Designing a minibinder against the Spo0A C-terminal domain protein of Hungatella

The target is the sporulation initiation factor Spo0A C-terminal domain-containing protein from Hungatella.

Target sequence: MREREIENLLLRLGANRSYTGFYYVISAVQLSIEDGDKLQLISKWLYPEVAKKYHTSVQCVERNIRTLVALIWNKGDRSLLEHIAYTPLRKKPNNAAFISILVSYLCDEN

Starting binder: MSDEEKRERSFRRRARRFKRTFRRYLEGRVSRRRFRRAVQRFQANVIILESQGEPELVELAERVLRAGEAALRGDPRARRLYEEVVD

Predicted structure:
Amino acid sequence: MREREIENLLLRLGANRSYTGFYYVISAVQLSIEDGDKLQLISKWLYPEVAKKYHTSVQCVERNIRTLVALIWNKGDRSLLEHIAYTPLRKKPNNAAFISILVSYLCDEN
Amino acid sequence: MSDEEKRERSFRRRARRFKRTFRRYLEGRVSRRRFRRAVQRFQANVIILESQGEPELVELAERVLRAGEAALRGDPRARRLYEEVVD
């Protein structure tokens, strides 16, 4: 339902399915849409649930999302990222901010 | 216009939109579910703003967000907190 929207948005931003972080971000966005408080304490509330789903560690989740964000920032569609964030971005967003950009955009499109 | 000025202008526009929804919620014209989504959206905007190193805007935004969260939880101080940030 929301999964395909998130997937398509990531592809448009320049991500691809060969990055493990691709799937972690989809899950993180779904969980954050359900409960926005998870983004305030991402290491305590969000990463553990993603790690549980994919049978991996919190550190692995953080690292693979960070790698995907770096891919998008360095080689992806930065203009689209700023468009969906509704603001210019001075520097690469951290994982929480990147996930927040996606959540905010998808919630705005009701 | 500089990127800094664009970020401030974009933030102020989003904050005004949130404050309008907040007022309508206090007036009973917006459902709790719809207001909760507006709070979540504004919270995400604050996280984005913080990542970009705008401490003065973040401070302002957090006051607005705190008032909205209080209203969502039914805090009796919510209207007073709204009035403090509505300008």
């Amino acid at each position: 339902m929301r999964e395909r929207e998130i997937e398509n948005l990531l592809l448009r931003l320049g991500a691809n399915r060969s990055y493990t972080g691709f799937y972690y971000v989809i899950s993180a966005v779904q969980l954050s849409i359900e409960d926005g408080d998870k983004l305030q304490l991402i290491s305590k509330w969000l990463y553990p649930e993603v790690a549980k789903k994919y049978h991996t560690s919190v550190q692995c989740v953080e690292r693979n999302i960070r790698t995907l964000v770096a891919l998008i920032w360095n080689k992806g569609d930065r203009s689209l990222l700023e468009h969906i964030a509704y603001t210019p971005l001075r520097k690469k967003p951290n994982n929480a901010a990147f996930i927040s950009i996606l959540v905010s955009y998808l919630c705005d499109e009701n | 216009m500089s990127d800094e000025e664009k970020r401030e202008r974009s933030f102020r526009r989003r904050a005004r939109r949130f404050k309008r929804t907040f007022r309508r919620y206090l007036e009973g014209r917006v459902s709790r579910r719809r207001f909760r989504r507006a709070v979540q959206r504004f919270q995400a905007n604050v996280i984005i703003l913080e990542s970009q190193g705008e401490p003065e805007l973040v401070e302002l935004a957090e006051r607005v967000l705190r008032a909205g969260e209080a209203a969502l939880r039914g805090d009796p101080r919510a209207r007073r907190l709204y009035e403090e940030v509505v300008d």

Every structure and binding outcome described here is a computational prediction rather than a measurement.

The starting binder is the first incumbent, the best design so far, and design 1 mutates it with R14K+I47Q. Binder R14 hydrogen-bonds to the backbone of target Y86, while I47 lies against target L39, A96, A97 and S100. The modelled interaction gets weaker, so the incumbent stays. K14 bonds to the backbone of target A85 and rests on Y86, and Q47 trades its packing for hydrogen bonds to target L39 and S100. These bonds may not repay the loss of nonpolar contact, though either mutation could be responsible.

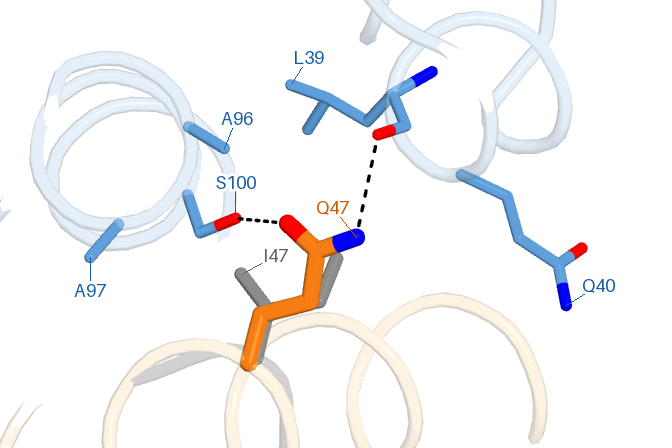
I47Q beside target L39, A96, A97 and S100, with the old side chain gray, the new one orange and target residues blue. Here and below, any dashes link polar atoms that lie close in one sampled model; a bond that most other predictions lack is treated as absent in the text.

Design 2 is I48T+G53D. Binder I48 sits against target S100 and I101, and the loop residue G53 grazes target R90. This pair weakens the modelled interaction greatly and is dropped. D53 gains a salt bridge with target K91, but T48 keeps only target I101, and binder I47 loses target A97. Threonine is branched like isoleucine but may be too polar for this spot.

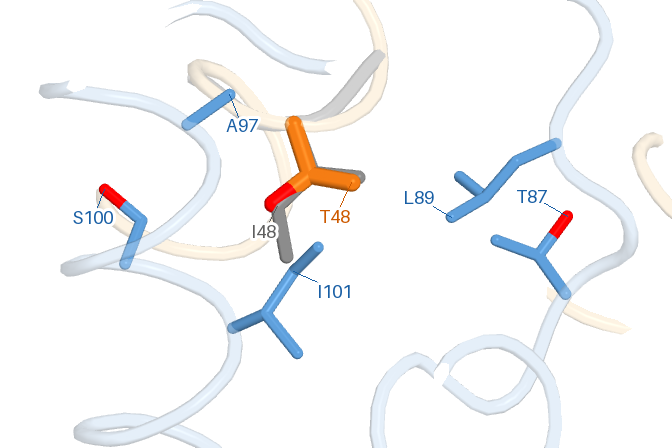
I48T with target A97, S100 and I101.

Design 3, R37F+I48Y, changes the same isoleucine along with R37, which has no steady target contact. The modelled interaction becomes far weaker, and the incumbent stands. The binder cannot be placed reliably on the target, so there are no new contacts to read. Crowding by the tyrosine ring is only a guess.

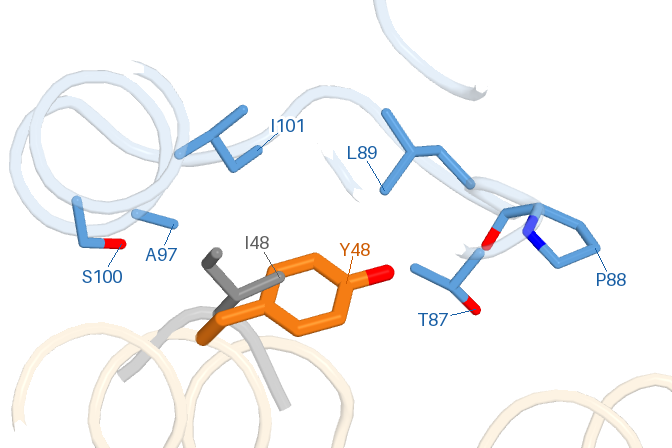
I48Y among target T87, L89, S100 and I101.

Design 4 makes E59R+E69Q on the binder's third helix. E59 has no lasting contact with the target, and E69 only brushes target Q40. The modelled interaction is essentially unchanged, and neither mutation is kept. The new residues engage the target no more than the old ones, probably because this helix lies mostly outside the interface.

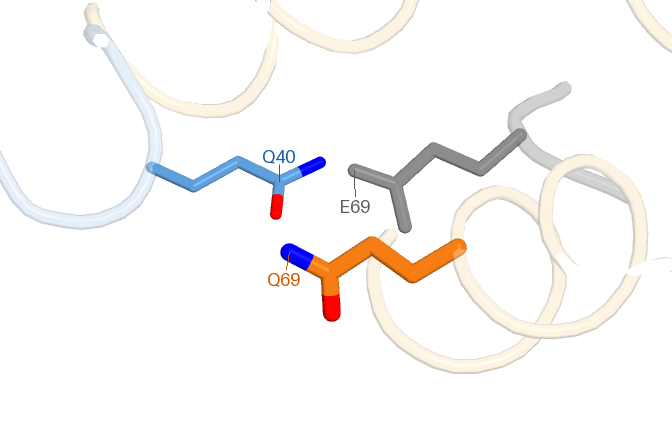
Binder E69Q near target Q40.

In design 5, I48F+Q52M, the isoleucine on target S100 and I101 changes together with Q52, which rests on target L89 and hydrogen-bonds to the backbone of R90 and K91. The result is a weaker modelled interaction, and the pair is discarded. F48 reaches target T87, L89, A97 and I101, but the binder shifts, M52 finds no steady partner, and binder R7 and R14 lose contacts. The ring may displace the binder, and methionine cannot replace glutamine's side-chain hydrogen bonds.

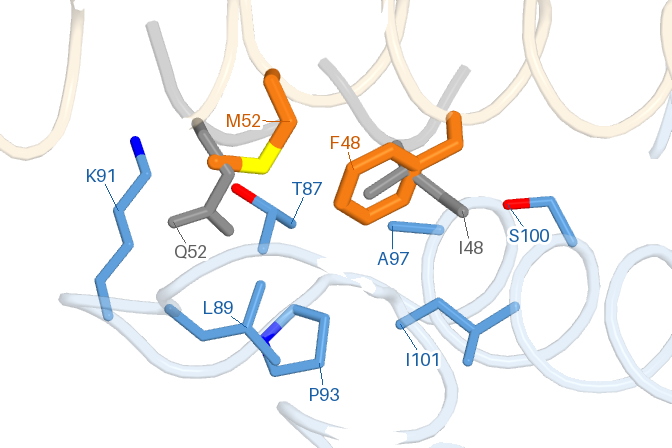
I48F+Q52M with target T87, L89, K91, A97 and I101.

Design 6 is K6R+R41H. Binder K6 leans on target P88, and R41 skims target S104, C107 and D108. The modelled interaction gets stronger, making this the incumbent. R6 keeps the proline contact, while H41 settles against target S104 and D108 and hydrogen-bonds to the serine's side chain and backbone. A compact polar ring plausibly fits here better than a long arginine, although the two mutations are not tested separately.

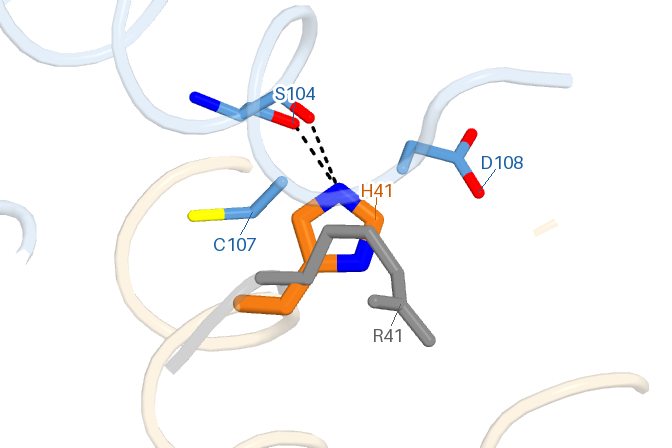
R41H beside target S104, C107 and D108.

Design 7 introduces D3L+Q40I, where binder D3 touches target P88 and binder Q40 touches target G36. The modelled interaction holds about level, so design 6 remains the incumbent. L3 lies against target P88 and R90, and I40 has only glancing contact with target G36, V103 and C107. Binder H41 and A44 gain packing while I47 loses some, so the changes may cancel.

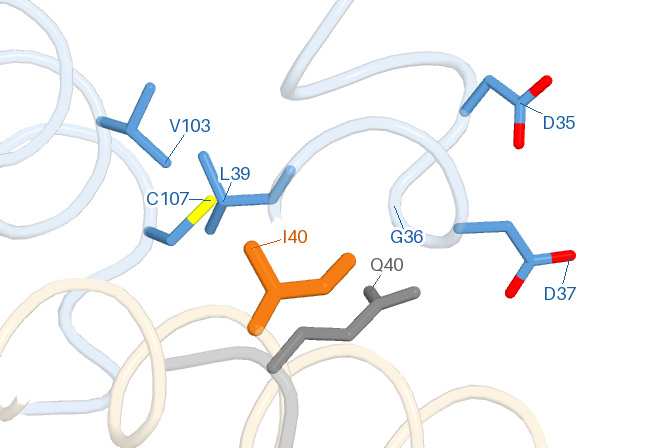
Binder Q40I near target G36, V103 and C107.

Design 8 combines D3L+E59R, changing the aspartate on target P88 and a glutamate with no steady partner. Here the modelled interaction weakens sharply, and the incumbent stays. L3 still touches the proline and R59 still has no partner, so the contacts do not explain the loss.

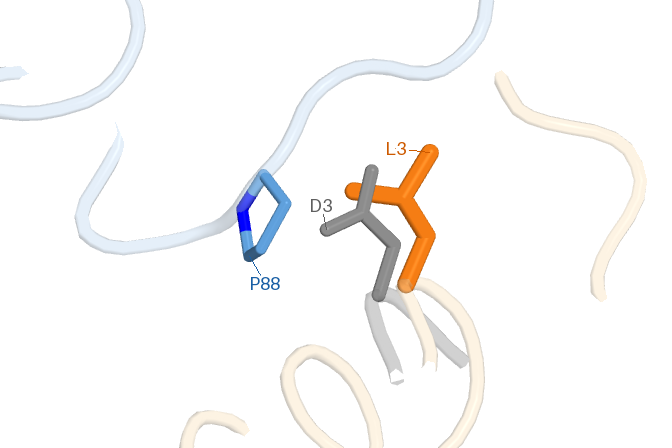
D3L next to target P88.

Design 9 is Q43M+I48F. Binder Q43 touches and hydrogen-bonds to target Q40, and I48 lies on target S100 and I101. A far weaker modelled interaction rules the pair out. No dependable bound arrangement emerges, so the cause is uncertain, but every design with an aromatic ring at binder position 48 has fared worse.

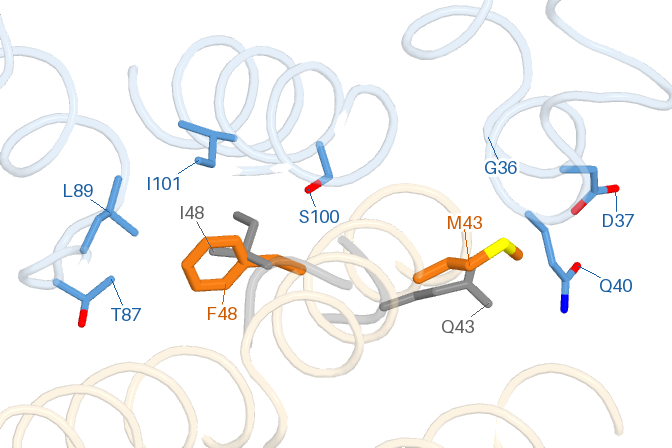
Q43M+I48F with target Q40, S100 and I101.

Design 10 makes Q40I+S51D. Binder Q40 rests on target G36, and S51 lightly touches target K91, P93, N94 and A97. The modelled interaction strengthens, and both mutations join K6R+R41H in the incumbent. I40 makes only faint contacts, but D51 forms a salt bridge with target K91, hydrogen-bonds to K91 and N94, and lies against N94 and A97. Binder R34 also pairs with target E109. A carboxylate beside a lysine and an asparagine is the likeliest explanation, though its effect is not isolated.

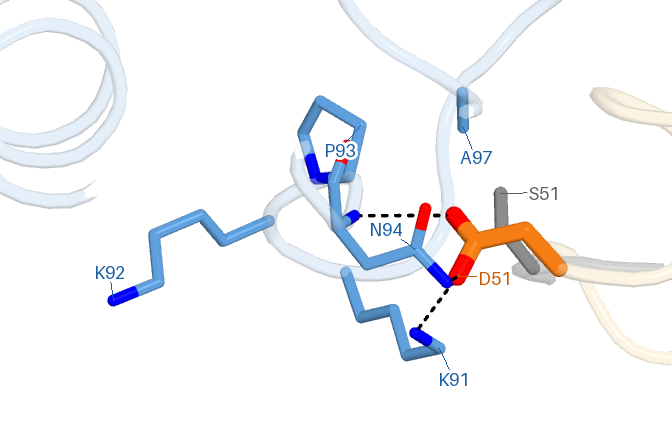
S51D among target K91, P93, N94 and A97.

Design 11 is D3L+R14Q. In the incumbent, D3 touches target P88, while R14 rests on target Y86 and bonds to the backbone of A85. The modelled interaction comes out weaker, and neither mutation is kept. L3 retains the proline contact, but Q14 loses the hydrogen bond and scarcely meets the tyrosine. Glutamine may be too short to stand in for arginine.

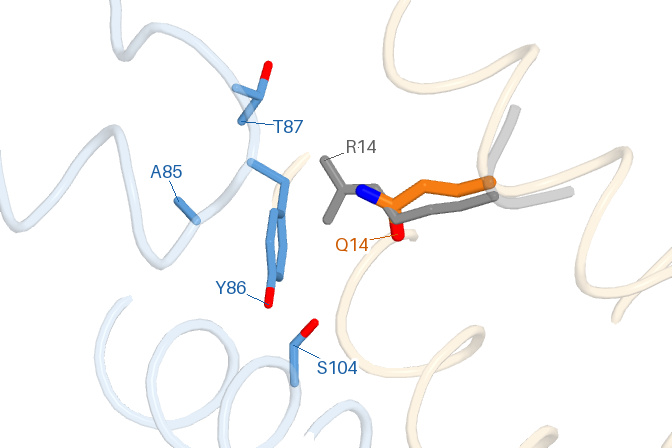
R14Q near target A85 and Y86.

Design 12, D3L+N45F, pairs the same mutation beside target P88 with replacement of N45, which hydrogen-bonds to target S104. This too weakens the modelled interaction, leaving design 10 in place. F45 lies against target Y86 and T87, and binder H41 gains a hydrogen bond, but binder R14 and R37 lose bonds to the target backbone. Those losses may outweigh the gains, and either mutation could cause them.

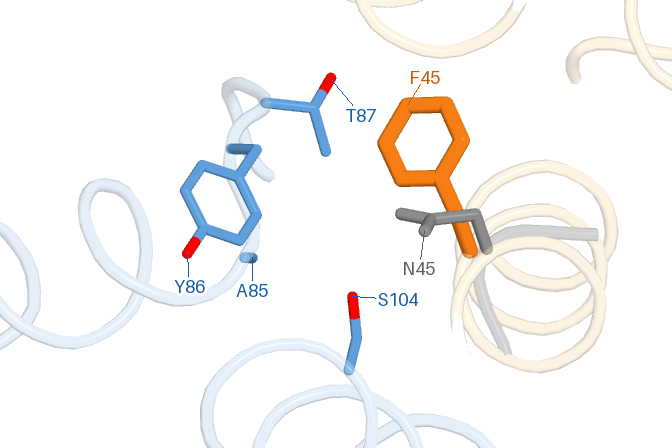
N45F with target Y86, T87 and S104.

Design 13 is R17A+I48M. Binder R17 forms a salt bridge with target D108, and I48 contacts target S100 and I101. The modelled interaction gets much weaker, and the incumbent holds. Alanine cannot keep the bridge, M48 touches target T87 and I101 but leaves S100, and binder R37 loses its bonds to the target backbone. Both the missing charge and the longer, more flexible methionine could contribute.

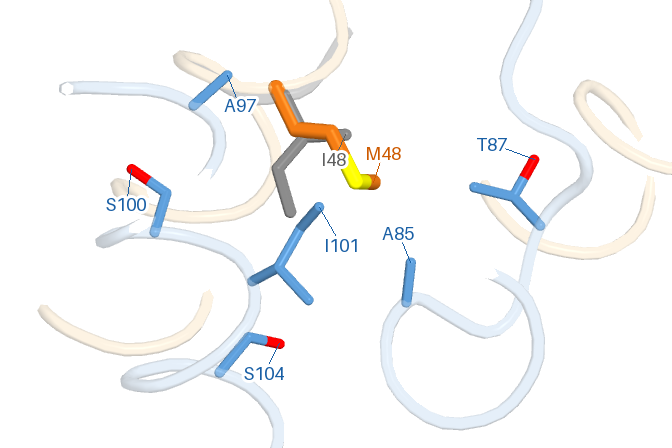
I48M with target T87, S100 and I101.

Design 14 makes N45F+I48V, replacing the asparagine bonded to target S104 and the isoleucine on target S100 and I101. The modelled interaction grows stronger, and this becomes the incumbent. F45 rests on target Y86 and T87, and V48 preserves the isoleucine's contacts. Binder I40 now meets target C107 and binder H41 meets target Y86, although binder R7 and R14 give up contacts. Valine is smaller but still branched and nonpolar, and may leave room for the ring a helical turn away. Since N45F fares worse alongside D3L, its companion mutation appears to matter.

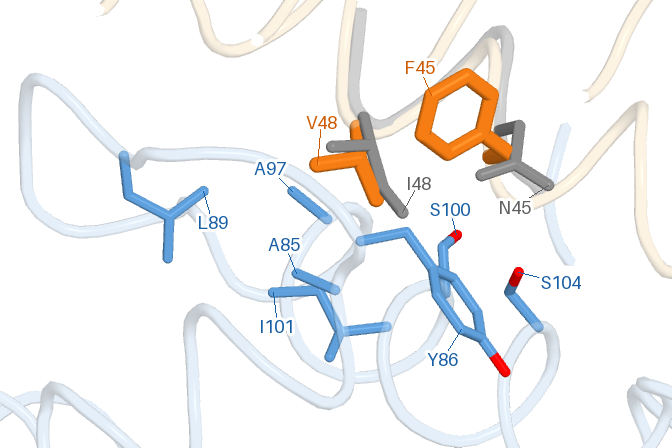
N45F+I48V with target Y86, S100, I101 and S104.

Design 15 is R7W+Q43M. Binder R7 lies near the like charge of target R90, and Q43 touches target Q40. The modelled interaction is far weaker, so the pair is dropped. W7 contacts target T87, P88 and R90, and M43 touches target G36 and Q40. However, binder H41 and F45 lose target Y86, and A44 loses target V103. The new contacts seem to come at the expense of more valuable central packing.

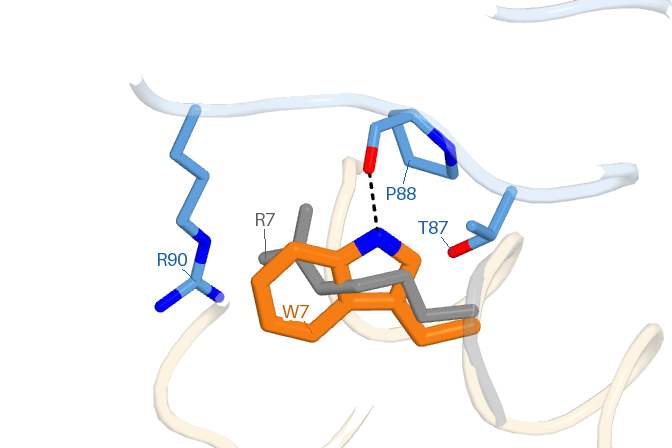
R7W beside target T87, P88 and R90.

Design 16, T21S+A61G, changes residues on the binder's first and third helices that have no steady target contact. The strength of the modelled interaction hardly moves, and design 14 stays. Neither new residue engages the target, which probably explains the result, although binder D51 slips off target P93.

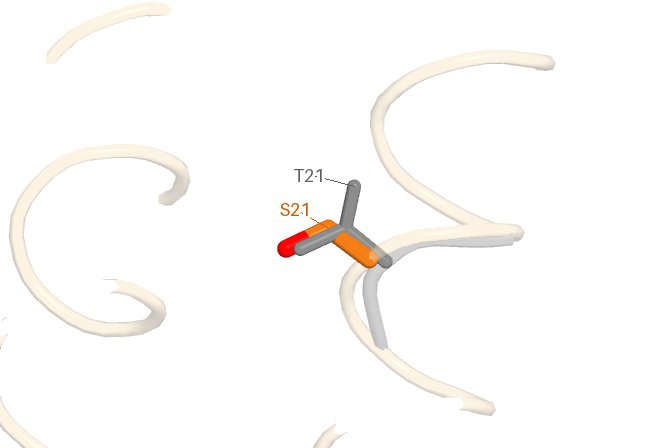
T21S, with no target residue close enough to draw.

Design 17 is R14Q+E50K. Binder R14 rests on target Y86, and E50 has no regular partner on the target. The modelled interaction weakens, and the incumbent is retained. Q14 keeps the tyrosine contact, K50 stays unengaged, and the binder's first helix even gains packing, so the contacts offer no clear reason.

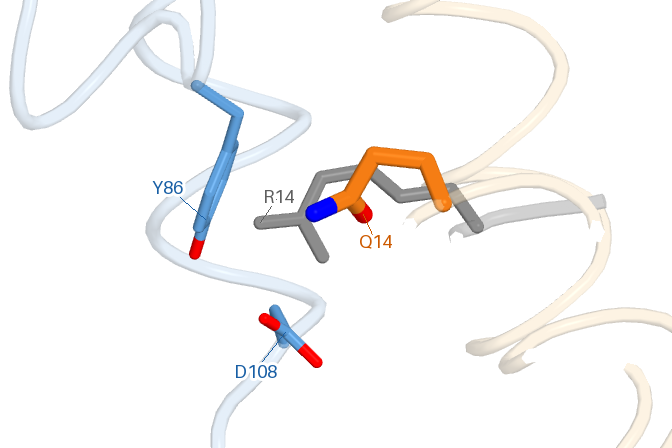
R14Q with target Y86 and D108.

Design 18 makes D3L+R7A, changing the aspartate on target P88 and the arginine near target R90. The outcome is a weaker modelled interaction, and neither mutation is kept. L3 holds the proline contact, A7 only brushes target T87 and P88, and binder D51 loses target P93 and its bond to the N94 backbone. Any relief of charge repulsion is perhaps outweighed by this loosening.

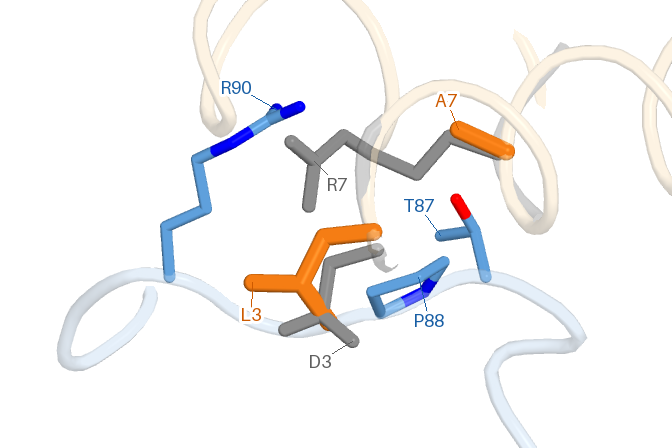
D3L+R7A near target T87, P88 and R90.

The best design overall is design 14, which carries K6R+Q40I+R41H+N45F+I48V+S51D. Its modelled interaction is far stronger than that of the starting binder, and its interface is predicted with confidence.

Final binder: MSDEERRERSFRRRARRFKRTFRRYLEGRVSRRRFRRAVIHFQAFVIVLEDQGEPELVELAERVLRAGEAALRGDPRARRLYEEVVD

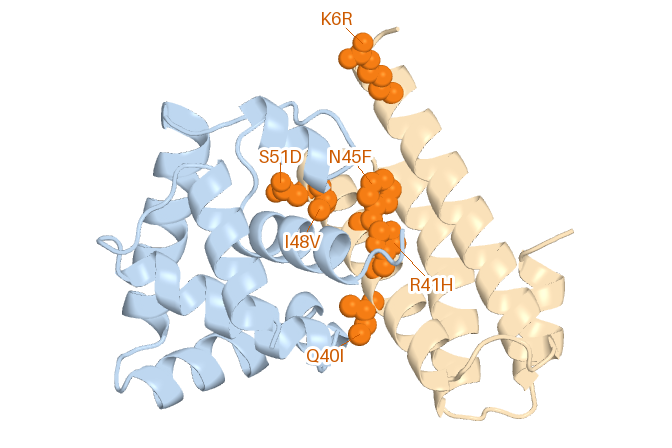
The final complex, with the target pale blue, the binder pale orange and the side chains that differ from the start as orange spheres.

Against this target, the predictions favor a binder whose second helix carries a closely fitted, largely nonpolar center. Binder I40 meets target C107, the small A44 sits on target S100, V103 and S104, and I47 lies on target L39 and S100. Binder position 48 does best with valine or isoleucine against target S100 and I101, and phenylalanine at 45, on target Y86 and T87, is favored in company with that valine.

Around this center, the favored side chains are polar and matched to their partners: histidine at 41 for target S104, aspartate at 51 for target K91 and N94, glutamine at 52 for the backbone of target R90 and K91, and glutamine at 43 for target Q40. Binder arginines at 14, 17 and 34 meet target Y86, D108 and E109, respectively.

Because the mutations come in pairs, advice on single positions is inference. With that caution, the predictions argue against aromatic, polar or long flexible residues at binder position 48, glutamine at 47, methionine at 43 or 52, and replacing binder R7, R14 or R17. Leucine at 3 and mutations on the third helix never appear in an improved design, and added contacts seem to offer little when they disturb the central fit.